Fitting a minibinder to an Azospirillum response regulator

How do you grip a surface where greasy side chains sit right beside charged ones? This site on an Azospirillum response regulator mixes methionines and other nonpolar residues with acids and bases. Covering the former is generally favorable, while burying the latter costs energy unless they find a polar partner.

The target sequence: MISVTQAAGRDIPPVPAVEECAGPEGRRTRSLRVLVVEDEAIAAMDLEMMLEVLGHSVCGVLAEGPEAVREAGATRPDLVLMDIRLAGGTDGVEAAHDIRRLYGIRSLFLTAHNDRATLERAAAAQPFAVLTKPYSRNQLRLALDRAAQELDRA

The starting binder, 88 residues long: SRERLRRKREALADMFKKYFEMAKKEKDPEKKDQIIEDGHKILFLISEANKTDDEDEFNGYVREIKRIIEESTGEKEMIRLLEEILAM

Modelled complex:
């Protein structure tokens, strides 16, 4: 894996390699149903619009971990876009772990920091990827493409 | 002052909400795509602006947001709102 340094001098954590899709001829990515868990309203709006442009649908937008666990059960998204740091006490890694344990639904994490302890806790939830803020729309697209490919193989 | 900076933060968040509503109303797919791409950059700058207690630094981020809009859509209402924030 190769770290990519942005123009601002910050390293971008390695994204797991995107496997070339070998699915049906001409199809690269299917539309995903995504549950968004983000406690900042304007950040949630941004994610919602980016997901729309990328051809995905948002089946819910939530600000807290316990609510996310309940809504994941009710709506059965393909994946959860989970901010690791949430208001309300329960961190996003704990919520993602519960969602996977209860429903088999995996998460894609967003984090402001990529410190080792946080990444190790996130890895235990077996996420599709962990994206460090600031991430580009293309980084989000590639991570979602990989998730779709993994879901198609399951 | 702290109160002035608090008001500037609120105004900046309100500007972004209007920006998003503008993006949702846009019917030209290519223009909508650009507005949303620029919006993602603007969100990052708002996040950085909200981290500082230094009004001059805050205003620097607001000027960068203004520059992005001027160089892309040139949307006059957004530019006016950003100018008002700088003038507070």
């Amino acid at each position: 894996m190769i770290s990519v340094t942005q123009a601002a001098g910050r390293d971008i954590p390695p994204v797991p390699a995107v496997e070339e899709c070998a699915g049906p001829e001409g199809r690269r990515t299917r539309s995903l149903r995504v549950l968004v868990v983000e406690d900042e309203a304007i950040a949630a709006m941004d994610l919602e619009m980016m997901l729309e442009v990328l051809g995905h649908s948002v089946c819910g937008v939530l600000a807290e971990g316990p609510e996310a666990v309940r809504e994941a059960g009710a709506t059965r998204p393909d994946l959860v876009l989970m901010d690791i740091r949430l208001a309300g006490g329960t961190d996003g890694v704990e919520a993602a772990h519960d969602i996977r344990r209860l429903y088999g639904i995996r998460s894609l994490f967003l984090t402001a920091h990529n410190d080792r302890a946080t990444l190790e806790r996130a890895a235990a939830a077996q996420p599709f990827a962990v994206l460090t803020k600031p991430y580009s729309r293309n980084q989000l697209r590639l991570a979602l493409d990989r998730a779709a490919q993994e879901l198609d193989r399951a | 002052s702290r109160e002035r900076l608090r008001r500037k933060r609120e105004a900046l968040a309100d500007m972004f909400k209007k920006y998003f509503e503008m993006a949702k109303k846009e019917k030209d797919p290519e223009k909508k795509d650009q507005i949303i791409e620029d919006g993602h950059k603007i969100l990052f700058l708002i996040s950085e602006a909200n981290k500082t207690d230094d009004e001059d630094e805050f205003n620097g981020y607001v000027r960068e947001i203004k520059r992005i809009i001027e160089e892309s859509t040139g949307e006059k209402e957004m530019i006016r709102l950003l100018e008002e924030i700088l003038a507070m």

All structures and outcomes here are computed, not measured. Each variant is built on, and compared with, the best design so far: the incumbent.

Problem: How should F44->S, in the binder's second helix, rank against the incumbent?

Solution: Far below it in predicted binding. F44 rests against P134 in a target loop, and with serine no reliable pose emerges. A small hydroxyl side chain probably cannot replace an aromatic face lying on proline.

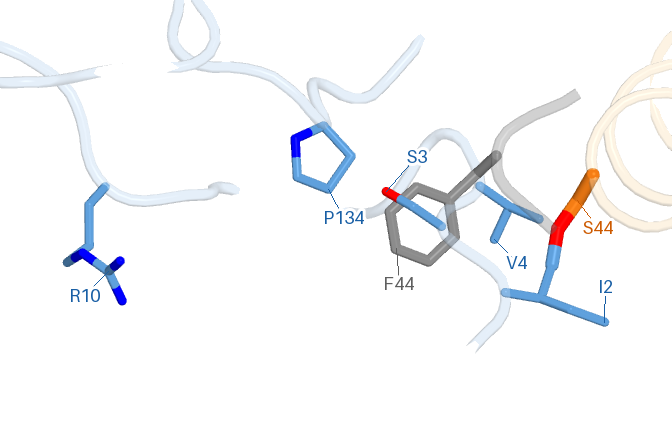
F44->S near target P134, with the old side chain gray, the new one orange and target residues blue. In every panel, a dashed line is a polar contact in that particular model; the description keeps to bonds found in a majority of the models.

Problem: Does the variant with K32->F and E37->R, both in the second helix, retain less predicted affinity?

Solution: Yes, far less, and its placement is uncertain. In the incumbent, K32 forms a salt bridge with target E52, and E37 forms one with target R137. Both pairings are removed, and arginine might repel R137, but neither change can be blamed individually.

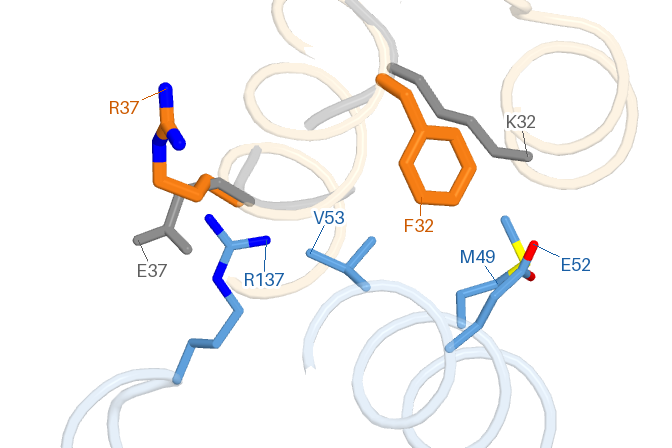
K32->F and E37->R overlaid on the earlier pose, with target M49, E52, V53 and R137.

Problem: Is F20->I in the first helix, together with D33->S in the second, worth pursuing?

Solution: No, it is predicted to bind much worse, with no dependable pose. F20 covers target M45 and M49, while D33 pairs with target R137. Losing the ring, the charge or both could be responsible.

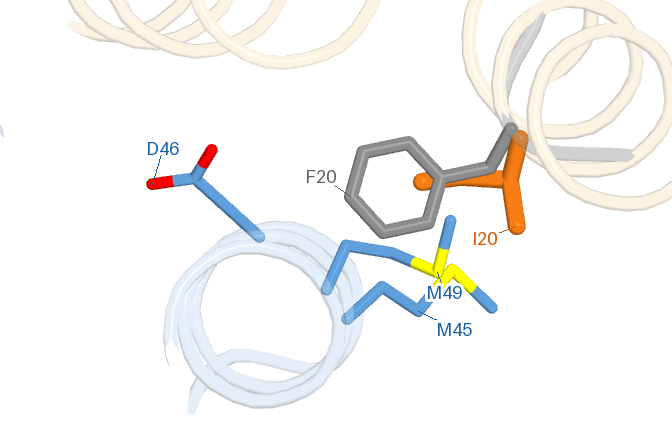
F20->I overlaid on the earlier pose, with target M45, D46 and M49.

Problem: Would dropping A23->V, in the first helix, mean missing a better binder?

Solution: No, predicted binding falls sharply. A23 only grazes target M49, yet the valine variant has no convincing pose. The contacts don't explain this, though a branched side chain might crowd the site or strain the helix.

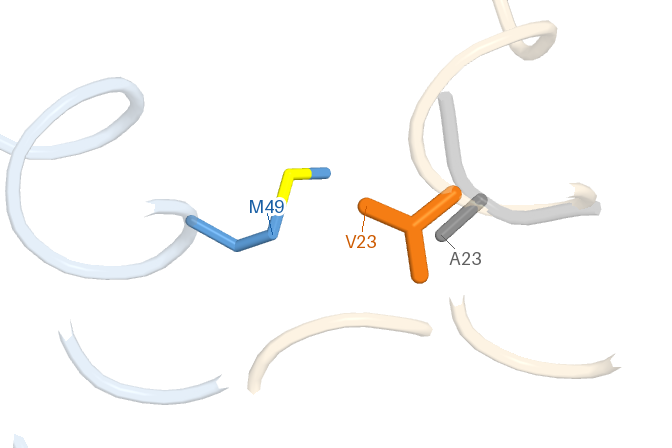
A23->V overlaid on the earlier pose, beside target M49.

Problem: Where should the variant with E37->Q and F44->Q rank?

Solution: Far below the incumbent in the predictions, without a trustworthy pose. Glutamine takes away both the charge facing target R137 and the ring on target P134. Since F44->S alone is so damaging, losing the ring may be enough, but this pair cannot settle that.

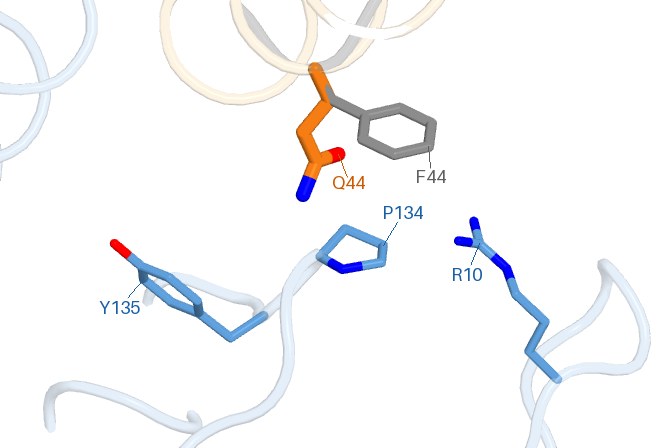
F44->Q overlaid on the earlier pose, with target R10, P134 and Y135.

Problem: Does F20->T retain less affinity than the incumbent?

Solution: Yes, it is expected to retain less. The binder adopts a different pose, in which threonine touches and hydrogen-bonds to target D46. That polar contact apparently does not repay the loss of phenylalanine's packing on target M45 and M49.

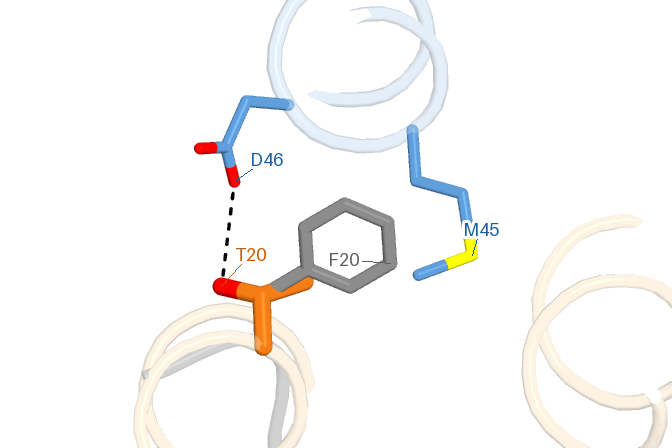
F20->T with target M45 and D46, the old binder overlaid on the new pose.

Problem: Is H40->F, in the second helix, worth pursuing?

Solution: Not for binding, which is predicted to stay about the same. H40 hydrogen-bonds to target D46 and the backbone of Y135, and packs against both residues and M50. Phenylalanine cannot make those bonds, but in an altered pose it contacts target D46, M49, M50, V53 and R137. Wider packing may offset the loss. The incumbent keeps its histidine.

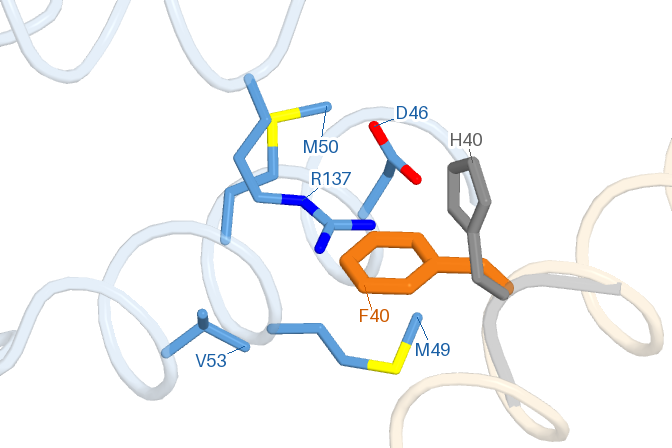
H40->F with target D46, M49, M50, V53 and R137, the old binder overlaid on the new pose.

Problem: Would passing over the binder's E48->Y, in the second helix, mean missing a better design?

Solution: Yes, predicted binding improves, and this becomes the incumbent. The glutamate has no lasting target contact, and tyrosine only brushes target P134. Nearby, however, binder H40 gains target S136, and F44 gains target K133 and Y135, while binder K24 leaves target M49. The benefit may be indirect, through better seating against the loop.

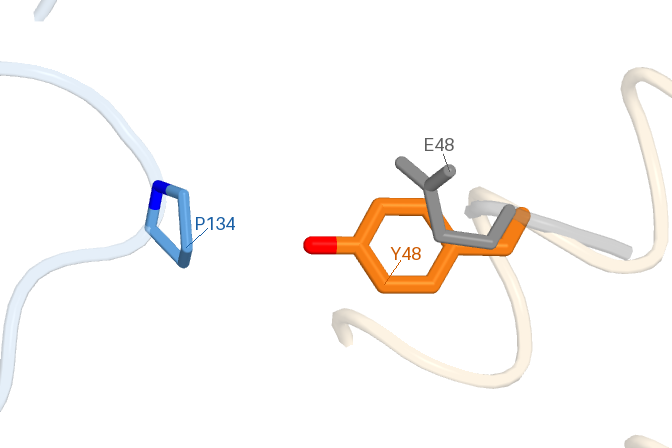
E48->Y beside target P134.

Problem: How should I36->E, in the second helix, rank against the incumbent?

Solution: Far lower in computed binding. Isoleucine lies on target M49, M50 and V53. Glutamate keeps those contacts and adds a salt bridge to target R137, but also comes close to the target's acidic D46. Repulsion and the cost of burying a charge likely outweigh the new bridge.

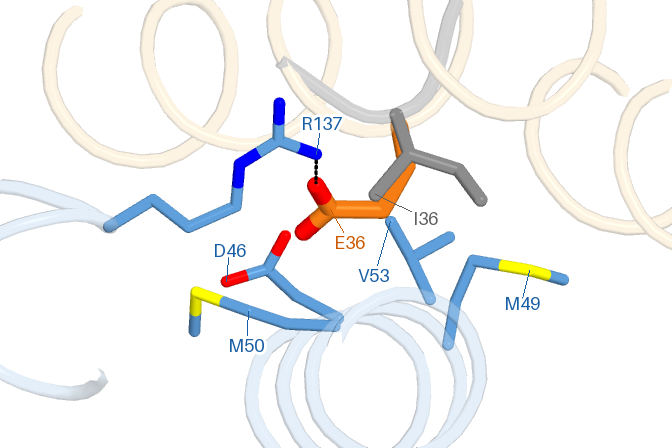
I36->E among target D46, M49, M50, V53 and R137.

Problem: Does F20->W retain less predicted affinity?

Solution: Yes, it retains less. Tryptophan still covers target M45 and M49 and also reaches D46. Elsewhere, binder K24 regains target M49, while binder I46 loses target I42. With threonine also worse, the position seems to suit a ring of phenylalanine's size.

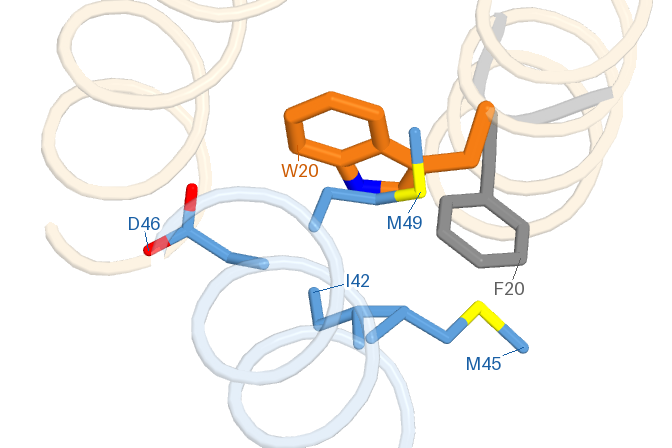
F20->W with target I42, M45, D46 and M49, the old binder overlaid on the new pose.

Problem: Is L43->S, in the second helix, worth pursuing?

Solution: Yes, it is modelled to bind better and joins E48->Y in the incumbent. Leucine packs against target I42, A43 and D46. Serine contacts only D46, but hydrogen-bonds to it, and a carboxylate plausibly prefers a hydroxyl neighbor to a hydrocarbon. The smaller residue may also let the first helix settle: binder F16 gains target M45 and M49, and F20 gains target E48.

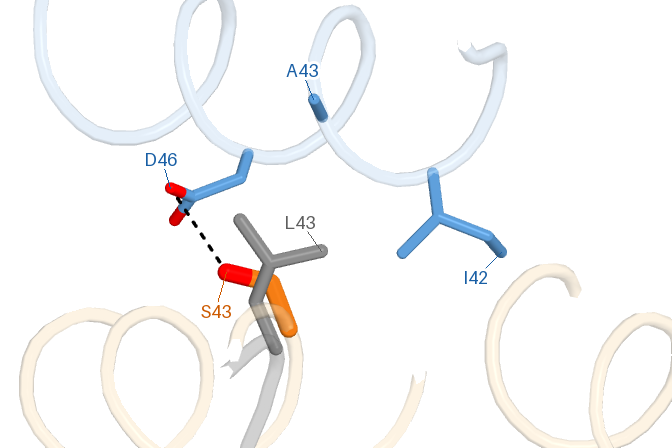
L43->S with target I42, A43 and D46.

Problem: Would skipping F16->W in the first helix, paired with G39->L in the second, mean missing a better binder?

Solution: Yes, the pair improves predicted binding, and both changes are carried forward. Tryptophan keeps phenylalanine's contacts with target I42 and M45 but trades M49 for D46. Leucine covers M49, whereas glycine only skims D46. Binder A13 and K17 also gain target I42, and binder S47 hydrogen-bonds to target E40.

In exchange, binder F20 loses target E48, I36 loses target M50, and K32 loses its bridge to target E52. Fuller packing along the target helix may explain the gain, but neither change can be credited alone.

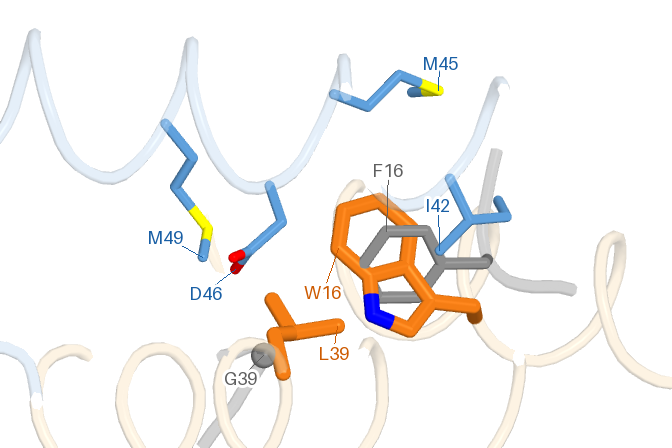
F16->W and G39->L with target I42, M45, D46 and M49.

Problem: Where should H40->K rank against the incumbent?

Solution: Far below it in predicted binding, with no credible pose. Histidine fits among target D46, M50, Y135 and S136, hydrogen-bonding to D46 and the Y135 backbone. Lysine might seem a natural partner for the acid, but phenylalanine's level result in an earlier design suggests that a ring matters more here than a positive charge.

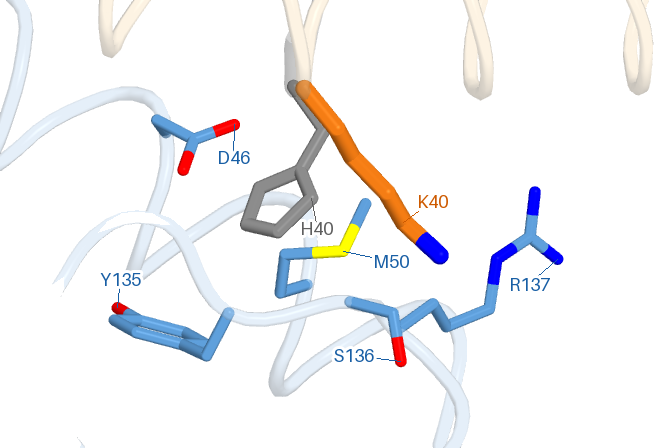
H40->K overlaid on the earlier pose, with target D46, M50, Y135, S136 and R137.

Problem: Does K51->D, in the second helix, retain less affinity?

Solution: No, it is expected to retain about the same, and the incumbent stands. A salt bridge with target E40 gives way to two neighboring negative charges, with little effect. Perhaps water screens this pair.

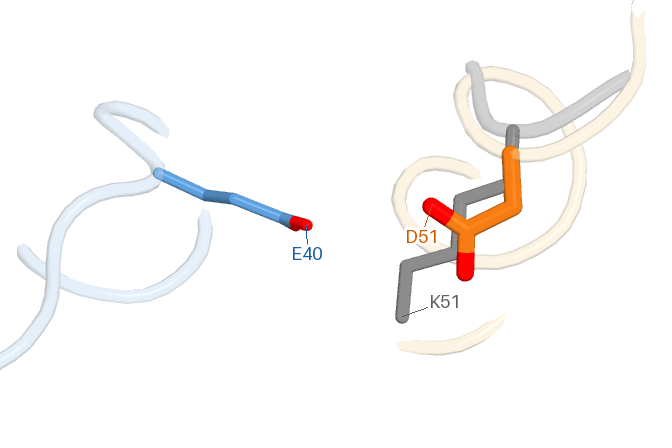
K51->D beside target E40.

Problem: Is K17->L, in the first helix, worth pursuing?

Solution: Not for predicted binding, which is essentially unchanged, so lysine stays. Both residues pack on target I42 and M45, suggesting that lysine's hydrocarbon stem already does the job. Binder A13 loses its packing on target I42, and E37 its packing on target R137, at no clear cost.

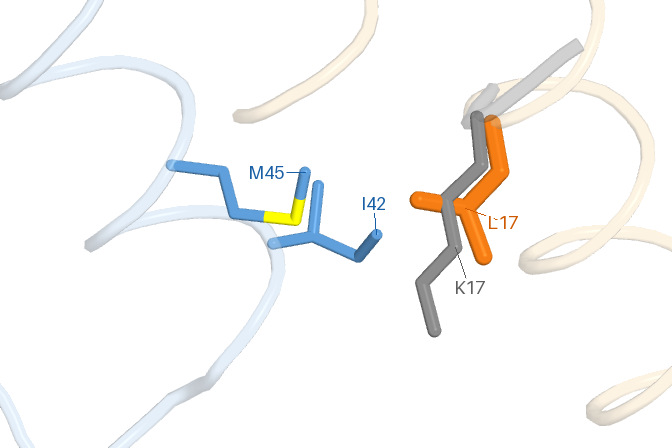
K17->L with target I42 and M45.

The best design overall carries E48->Y, L43->S, F16->W and G39->L. It is predicted to bind far better than the start, with a confidently modelled interface.

Its sequence: SRERLRRKREALADMWKKYFEMAKKEKDPEKKDQIIEDLHKISFLISYANKTDDEDEFNGYVREIKRIIEESTGEKEMIRLLEEILAM

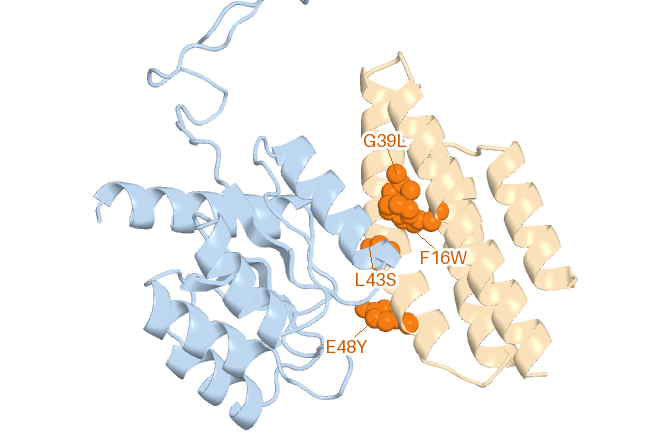
The final complex, with the target pale blue, the binder pale orange and side chains that differ from the start as orange spheres.

So what does this target want? The predictions favor nonpolar cover over its I42, M45, M49 and V53, supplied by binder W16, F20, I36 and L39. They favor polar partners for target D46: a small hydroxyl at binder position 43 and histidine at 40, where phenylalanine does about as well in another pose. The target's K133 to Y135 loop suits an aromatic ring at binder position 44, with tyrosine nearby at 48. Binder D33 and E37 pair with target R137, although neither is tested alone, while binder positions 17 and 51 tolerate the swaps tried.

On the binder, the predictions argue against a small polar residue at 44, an acid at 36, lysine at 40, valine at 23, and either threonine or tryptophan at 20.